Antibody substitutions against flagellar assembly factor FliW

The target is bacterial FliW: MKFVNQLIGEIEVSNEKVIDFPHGIIGFENHKKFAIVNNTNYKPFCWLISLDQNDFAIPVVNPFLLIREYHKQFPRELMEELKENESNYEVLCVVNPKGSNGSVTLNLKGPILIDYIKQEGRQIILTAEILSVSYPLN

The starting antibody Fv, numbered sequentially along each chain: VH: EVQLLESGGGLVQPGGSLRLTCATSGFTFNQASMSWVRQAPGKGLEWVSSYNPRNGDIYYADSVKGRFTISRDNSKSTLSLHMNSLRAEDSALYFCAKDEMTLMFPDVIDSWGQGTLVTVSS VL: DIQMTQSPSTLSASVGDRVTITCRASQSVFYSLAWYQQKPGKAPKLLIYTADELQSGVPSRFSGSGSGTEFTLTISSLQPDDFATYYCQHGGTPPPTFGQGTKVEIK

Backbone model:
């Protein structure tokens, strides 16, 4: 089907591209269905576009391309589980494009796990003290 | 061992069509991102087309949009490139390429075929 | 499109030399950069991924560094098997373009 988001424009969303967030995303709990749209102008960033409202999109990024060693902050048990079929999964962090002092920041404490087989997303809360919800990119 | 074997290249007149095929083995085909990359004689590498099996995304270089179509056959583990309206500048060695789709290192070509030569001339 | 510029275009070196090849992106690609080696008549071979990670089976004399817009491939002690053309490729915004290549020739 075709979907028009006021921020991104017209996108084509087939059923296999719909990602359900049964528990939502902290701060955005009223949005339960999203599509991932690649940002053709600035990869590795992409958009997590709400299918519940046409005026909402969250910029997200694969944190492993930006933050070396970030994978070590994940529970070992979880990483082992994911590696059994890791092409089925993607990890994304929420980006704040207008953080303090105008810098772009990244939420490292609340990464999002996408399961492409179940077509589900969930937010994981990491507990390591060194992680920031507003990590500056630079 | 990952193996990629291209076929279907040859000599064709301008405006003609060809179908390139890449036979694959040694990995789970329907879970791998795949690409076509070409190299004109004496020139560098040029990306042509990719597909991503996670979400079905298909991308084309501007130089081939509307003329080339990437497709796959999961039952035969084959990737194809259907080339129409061929031009002299499409003459190249065409490589089939496989992306390693890991959590930490996506969008990296980890395996290449040996290529199939396409020559477009009158 | 993101343009990738390699320098030098051609490099003459002797066995045992330290060789450095640079790749510059027209806009930031963060760590999303790969290096490939290609010998005449052969397919490219992955050497380095995500700017600085060595691919399995690649000799340790190869290394990569950099992030953002500037990247370097280094061969610490050039061997006869290393005379080839080297390409960088970004994994940023499509199209995922390659540099124009650096040919490493025997002096």
């Amino acid at each position: 089907m075709k979907f028009v988001n006021q921020l991104i424009g017209e996108i084509e969303v087939s059923n296999e591209k719909v990602i359900d967030f049964p528990h939502g995303i902290i701060g955005f709990e009223n949005h339960k269905k999203f599509a991932i749209v690649n940002n053709t102008n600035y990869k590795p960033f992409c958009w997590l576009i709400s299918l519940d409202q046409n005026d909402f999109a969250i910029p997200v990024v694969n944190p492993f391309l930006l933050i070396r060693e970030y994978h070590k902050q994940f529970p070992r048990e979880l990483m082992e589980e994911l590696k059994e079929n890791e092409s089925n999964y993607e990890v994304l962090c929420v980006v704040n494009p207008k953080g303090s002092n105008g810098s772009v920041t990244l939420n490292l404490k609340g990464p999002i796990l996408i399961d492409y087989i179940k077509q589900e997303g969930r937010q994981i809360i990491l507990t390591a003290e060194i992680l920031s919800v507003s990590y500056p990119l630079n | 061992e990952v193996q990629l074997l291209e076929s279907g290249g040859g000599l064709v007149q301008p405006g003609g069509s060809l179908r390139l095929t890449c036979a694959t083995s040694g990995f789970t085909f329907n879970q791998a991102s795949m690409s076509w990359v070409r190299q004109a004689p004496g020139k560098g590498l040029e990306w042509v087309s990719s597909y991503n099996p996670r979400n079905g995304d298909i991308y084309y270089a501007d130089s081939v949009k509307g003329r080339f179509t990437i497709s796959r056959d999961n039952s035969k583990s084959t990737l194809s490139l259907h080339m129409n309206s061929l031009r002299a500048e499409d003459s190249a060695l065409y490589f089939c390429a496989k992306d390693e789709m890991t959590l930490m290192f996506p969008d990296v070509i980890d395996s290449w075929g040996q290529g199939t030569l396409v020559t477009v001339s009158s | 499109d993101i343009q990738m510029t390699q320098s030098p275009s051609t490099l003459s070196a002797s066995v045992g030399d330290r060789v450095t090849i640079t790749c510059r992106a027209s806009q930031s690609v963060f760590y999303s950069l790969a290096w490939y080696q290609q010998k005449p008549g052969k397919a490219p071979k992955l050497l380095i991924y995500t700017a600085d990670e060595l691919q399995s089976g690649v000799p340790s004399r190869f290394s990569g560094s950099g992030s953002g817009t500037e990247f370097t491939l280094t061969i610490s002690s050039l061997q006869p098997d290393d005379f080839a053309t080297y390409y960088c490729q970004h994994g940023g915004t499509p199209p995922p373009t390659f540099g124009q290549g650096t040919k490493v020739e025997i002096k």

All structures and binding changes here come from computational prediction, and none is measured.

The first variant makes heavy-chain Tyr59Leu and Thr102Tyr. Tyr59 hydrogen-bonds to target Asn38, and Thr102 rests against target Glu86. It ranks worse than the start and is dropped. Tyr102 still meets Glu86, but Leu59 makes no lasting contact, so the lost hydrogen bond may be responsible.

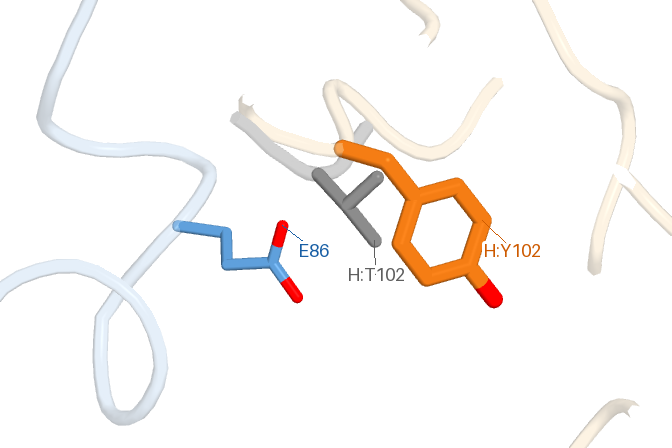
Heavy-chain Thr102Tyr beside target Glu86, with the old side chain gray, the new one orange and the target blue. Only one of the repeated predictions is pictured each time, with dashes for its possible hydrogen bonds; the description keeps to bonds found in a majority of the models.

Next come heavy-chain Arg54Ser, Asn55Val and Asp57Glu with light-chain Tyr31Ile. Arg54 hydrogen-bonds to the target backbone at Ser87 and Tyr89, Asn55 grazes target Lys17, Asp57 bonds to target Lys17 and Asn38, and Tyr31 lies against target Leu65, Leu66 and Arg68. Predicted binding is far weaker. The antibody cannot be placed reliably, leaving the cause unresolved.

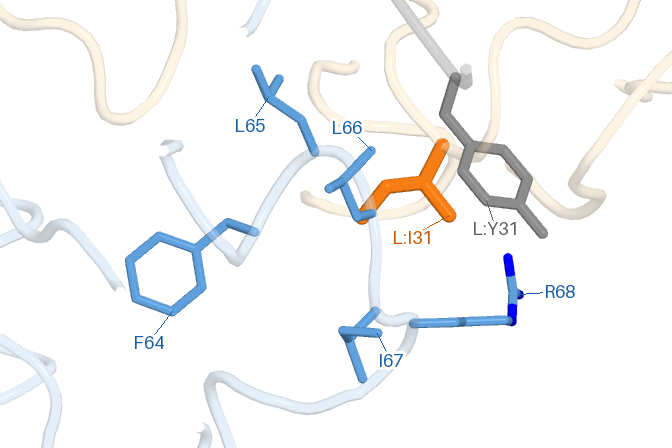
Light-chain Tyr31Ile with target Phe64 through Arg68.

Heavy-chain Asn55Trp and Asp57Leu with light-chain Tyr31Phe revisit the contacts around target Lys17, Asn38 and Leu65. This variant ranks far worse and has no dependable pose. Losing Asp57's salt bridge to Lys17 could contribute.

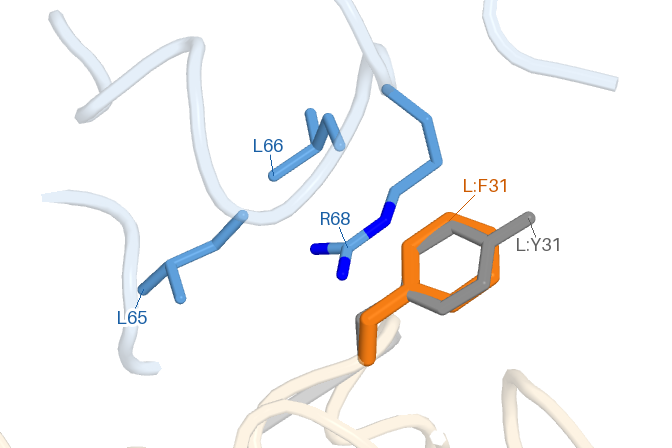
Light-chain Tyr31Phe, overlaid on the earlier pose, with target Leu65, Leu66 and Arg68.

Still on the starting design, heavy-chain Asn55Arg and Leu103Ile change the residue grazing target Lys17 and one nestled among target Leu82, Glu86 and Tyr89 through Val91. The pair is computed to be favorable and gives the best design so far. Arg55 forms a salt bridge with target Glu90, hydrogen-bonds to Asn38 and lies against Ile36 and Tyr116, while Ile103 keeps much of leucine's site. Arginine's reach and charge plausibly help, though neither substitution is tested alone.

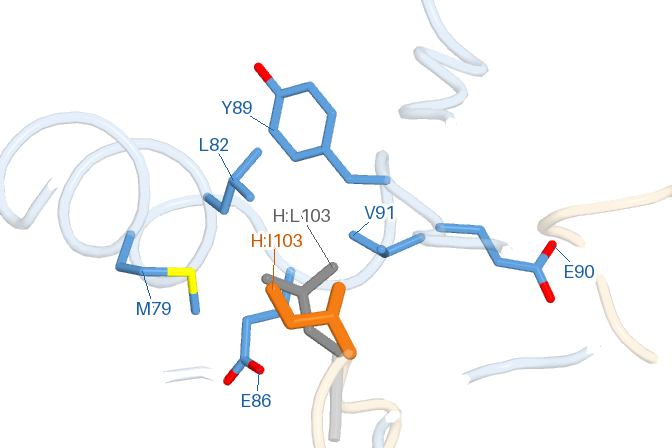
Heavy-chain Leu103Ile among target Leu82, Glu86 and Tyr89.

Heavy-chain Arg55Phe and Gly56Asp replace that arginine and a glycine that skims target Lys17. Predicted binding is weaker. Phe55 contacts target Ile36, Val37, Asn38 and Cys46, and Asp56 pairs with Lys17. Heavy-chain Arg54 takes over the Glu90 salt bridge but loses two backbone hydrogen bonds and target Tyr116, a rearrangement that may outweigh the gains.

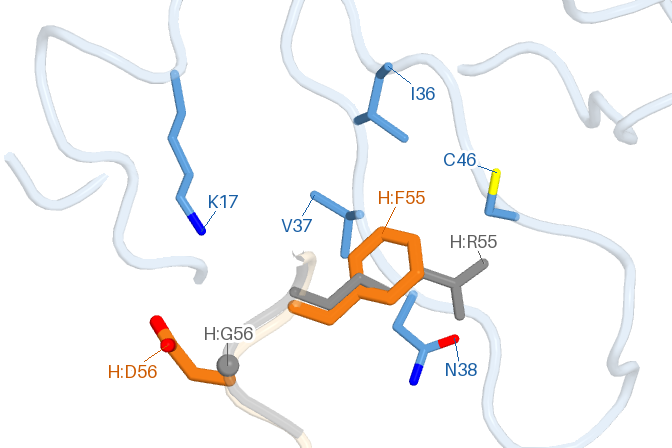
Heavy-chain Arg55Phe and Gly56Asp near target Lys17, Ile36 and Cys46, with the old binder overlaid on the new pose.

Heavy-chain Ile103Val and Met104Arg alter the isoleucine beside target Leu82, Glu86 and Tyr89 and the methionine against target Phe64, His71, Met79 and Lys83. The variant ranks better and is carried forward. Val103 touches target Leu82 and Tyr89 through Val91. Arg104 stays against Phe64 and His71 and adds a hydrogen bond to His71, suggesting that a long side chain with a polar tip suits this spot.

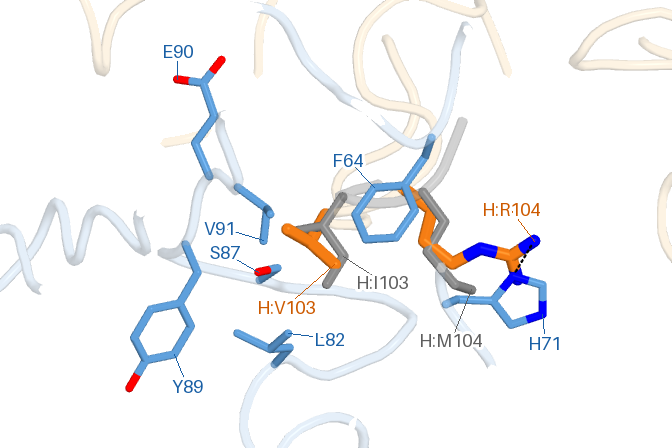
Heavy-chain Ile103Val and Met104Arg with target Phe64, His71, Leu82 and Tyr89.

The next substitutions are heavy-chain Pro53Gln, Gly56Lys and Thr102Ser. Pro53 has no stable contact, Gly56 skims target Lys17, and Thr102 now touches target Glu84. Together they are predicted to be advantageous and are kept. Gln53 only brushes target Asn88. Lys56 lies against target Glu16 and bonds through its backbone to Lys17, Ser102 hydrogen-bonds to target Glu86, and heavy-chain Asp57 regains its Lys17 salt bridge. This added polar network probably helps.

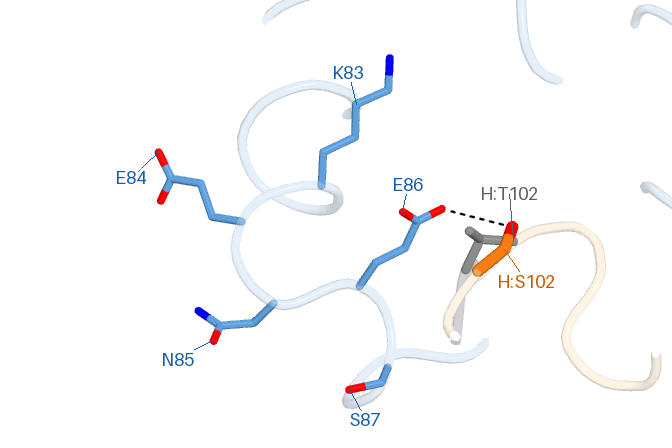
Heavy-chain Thr102Ser alongside target Lys83 through Ser87.

Heavy-chain Arg54Pro, Arg55Glu and Arg104Glu accompany light-chain Ser32Leu. The arginines engage the target's Ser87 region, Glu90 and His71, respectively, while Ser32 grazes target Leu65. The combination is computed to be highly unfavorable, with no reliable placement. Removing three positive charges and adding two negative ones likely clashes with the acidic surface around target Glu86 and Glu90.

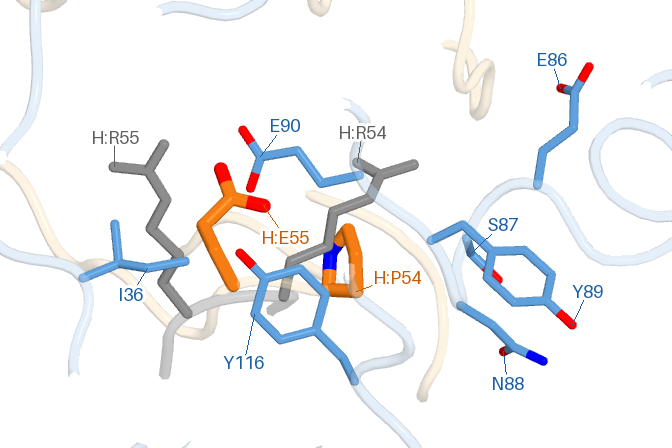
Heavy-chain Arg54Pro and Arg55Glu with target Glu86, Glu90 and Tyr116.

Another variant combines heavy-chain Arg54Pro, Val103Leu and Phe105Trp with light-chain Tyr31Glu. Arg54 and Val103 contact target Glu86 and Tyr89, Phe105 touches target Phe64, and Tyr31 covers target Leu65, Leu66 and Arg68. It ranks worse. Leu103 still fits its site, but Pro54 retains only target Tyr116, Trp105 has no stable partner, and Glu31 keeps only Arg68. Proline's inability to donate hydrogen bonds and the lost aromatic packing may both matter.

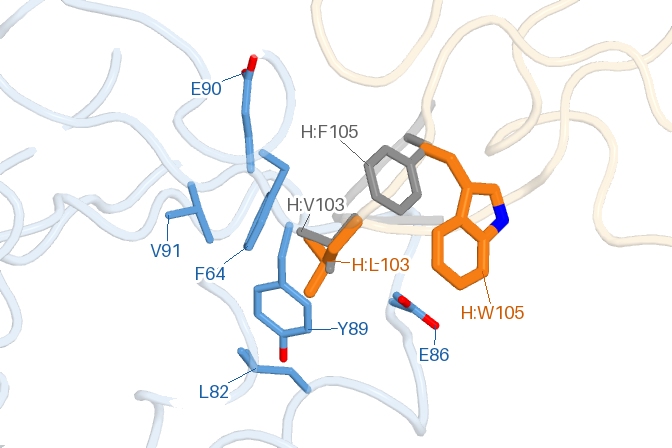
Heavy-chain Val103Leu and Phe105Trp with target Phe64, Leu82 and Tyr89.

Heavy-chain Arg55Leu, Lys56Gly and Tyr59Trp change residues bonded to target Glu90, Lys17 and Asn38, while light-chain Phe30Leu replaces a ring against target Pro44 and Leu66. The set is predicted to be severely damaging. Without a trustworthy pose, loss of the Glu90 salt bridge is only one possible explanation.

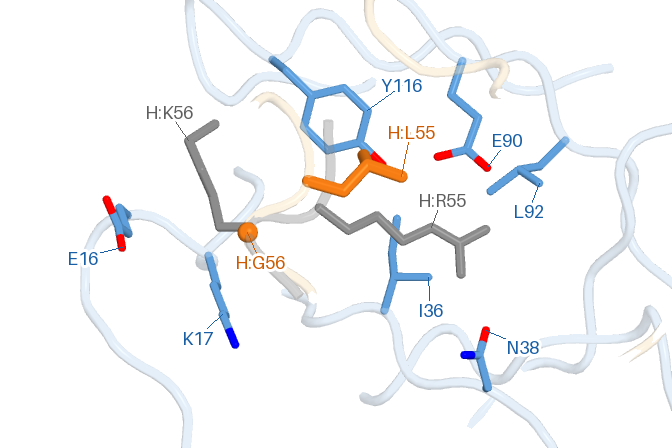
Heavy-chain Arg55Leu and Lys56Gly, overlaid on the earlier pose, with target Lys17, Asn38 and Glu90.

Heavy-chain Ile58Ala joins light-chain Phe30Tyr and Thr93Tyr. Ile58 lacks a persistent contact, Phe30 meets target Pro44 and Leu66, and Thr93 meets target Asn38 and Pro44. The substitutions are predicted to be tolerated, with essentially no change, and are not kept. Tyr30 preserves the packing, and Tyr93 adds target Lys43 and a hydrogen bond to Asn39's backbone. The contacts do not explain the lack of gain.

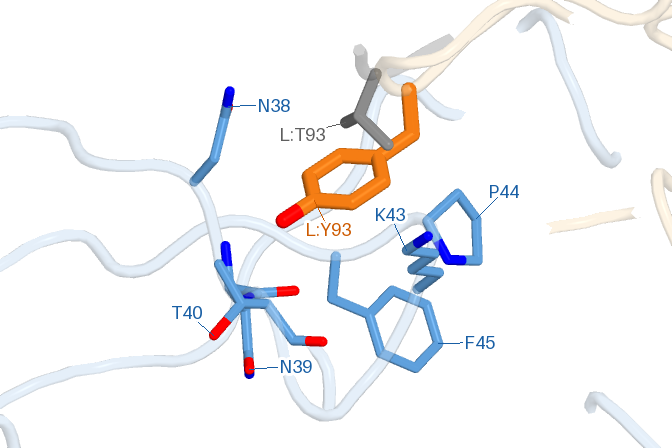
Light-chain Thr93Tyr with target Asn38, Asn39, Lys43 and Pro44.

Heavy-chain Val103Arg and light-chain Thr50Gln replace a valine against target Glu86, Tyr89 and Glu90 and a threonine whose backbone bonds to target Arg68. Predicted binding is weaker. Gln50 adds a bond to target Phe64's backbone, but Arg103 hardly reaches Glu86, and heavy-chain Arg104 loses its packing against target His71. Arginine may be too long and polar for valine's partly hydrophobic site.

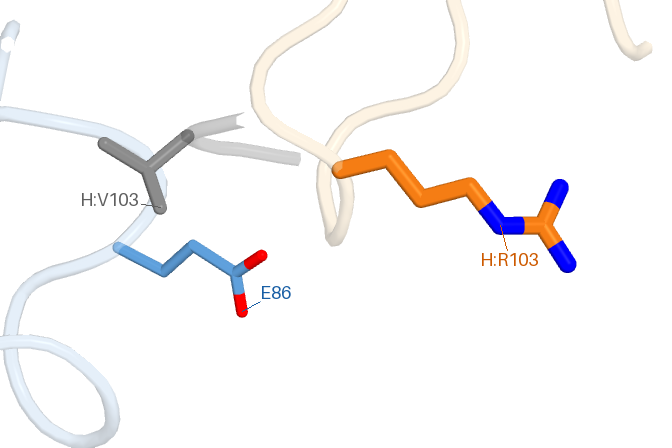
Heavy-chain Val103Arg near target Glu86, with the old binder overlaid on the new pose.

Heavy-chain Arg54Phe and Lys56Tyr come with light-chain Tyr31Asp and Thr50Gln. The old residues hydrogen-bond to the target's Ser87 region, Lys17, Leu65 and Arg68, respectively. This variant ranks far worse. Both new rings find contacts and Asp31 pairs with Arg68, but Arg54's bonds to the target backbone and Tyr31's leucine contacts disappear, and heavy-chain Val103 releases target Glu86. The new interactions apparently cannot compensate.

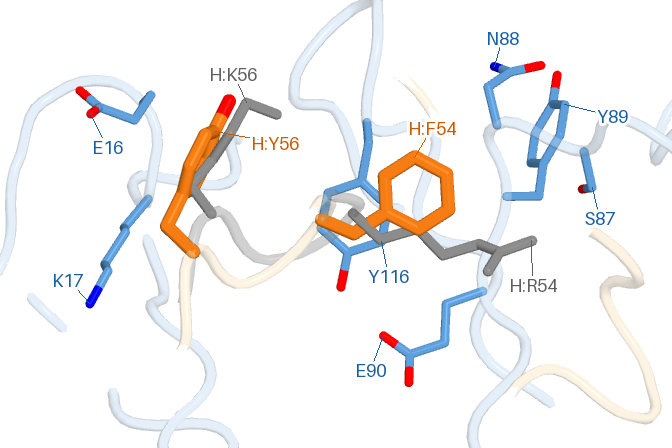
Heavy-chain Arg54Phe and Lys56Tyr with target Glu16, Lys17, Asn88 and Tyr116.

Heavy-chain Met101Ala is combined with light-chain Ser32Asn, Gly92Phe and Thr93Phe. Met101 rests on target Ser87, Ser32 and Gly92 graze target Leu65 and Pro44, respectively, and Thr93 touches target Asn38 and Pro44. Predicted binding is stronger, making this the best design so far. Ala101 keeps Ser87, and Asn32 hydrogen-bonds to Leu65's backbone as light-chain Tyr31 loses its own bond there. Phe92 covers target Pro44, Leu65 and Leu66, and Phe93 meets Lys43 and Pro44. Burying this hydrophobic patch is a plausible contributor.

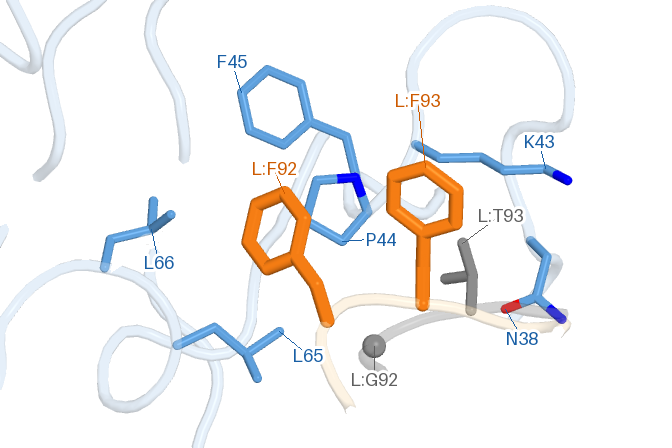
Light-chain Gly92Phe and Thr93Phe with target Lys43, Pro44, Leu65 and Leu66.

Heavy-chain Gln31Asp and Asp107His change a glutamine contacting target Ser87 and Asn88 and an aspartate with no regular target partner. The variant ranks about the same and is not adopted. Asp31 touches Ser87, His107 remains unengaged, and heavy-chain Ser102 loses its bond to target Glu86 while Val103 gains target Val91. These shifts may roughly cancel.

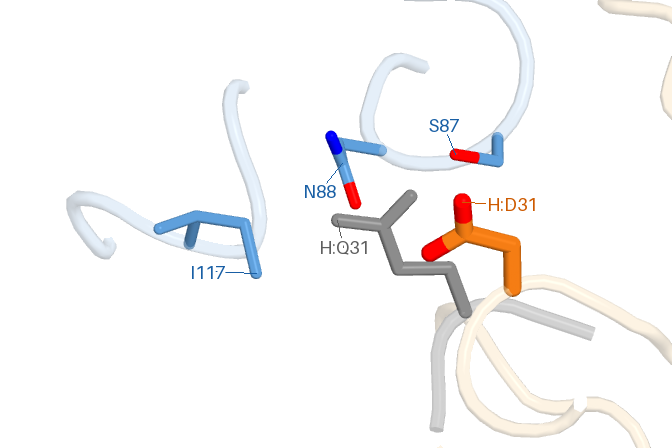
Heavy-chain Gln31Asp with target Ser87, Asn88 and Ile117.

The best design overall carries heavy-chain Pro53Gln, Asn55Arg, Gly56Lys, Met101Ala, Thr102Ser, Leu103Val and Met104Arg, plus light-chain Ser32Asn, Gly92Phe and Thr93Phe. It ranks far better than the start, with a confidently predicted interface.

Its sequence: VH: EVQLLESGGGLVQPGGSLRLTCATSGFTFNQASMSWVRQAPGKGLEWVSSYNQRRKDIYYADSVKGRFTISRDNSKSTLSLHMNSLRAEDSALYFCAKDEASVRFPDVIDSWGQGTLVTVSS VL: DIQMTQSPSTLSASVGDRVTITCRASQSVFYNLAWYQQKPGKAPKLLIYTADELQSGVPSRFSGSGSGTEFTLTISSLQPDDFATYYCQHGFFPPPTFGQGTKVEIK

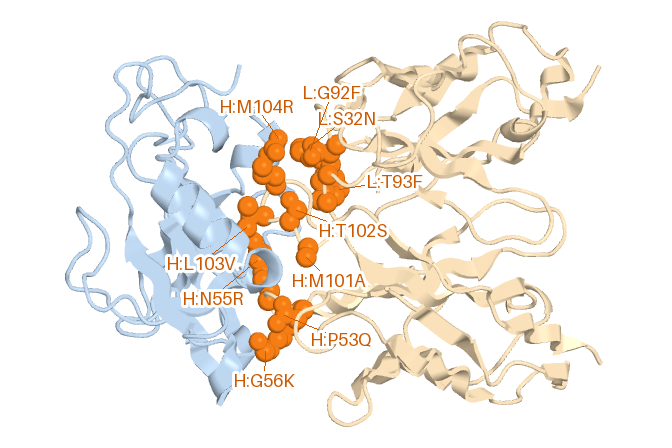
The final complex, with the target pale blue, the antibody pale orange and substituted side chains as orange spheres.

Although grouped substitutions leave individual contributions uncertain, the predictions favor heavy-chain arginines at 54 and 55 to engage the target backbone around Ser87 and the charge of Glu90. Beside them, heavy-chain Lys56, Asp57 and Tyr59 provide polar partners for target Lys17 and Asn38. The favored heavy chain also has a small polar residue at 102, a compact hydrophobic one at 103, and a long hydrogen-bond donor at 104 facing target His71.

In the light chain, the predictions favor aromatics at 30, 92 and 93 over target Pro44, Leu65 and Leu66, a hydrogen-bond donor at 32, and retained Tyr31 and Asp52 beside target Arg68. They argue against replacing heavy-chain Arg54, Arg55, Asp57 or Tyr59 or light-chain Tyr31, and against a long, charged side chain at heavy-chain 103.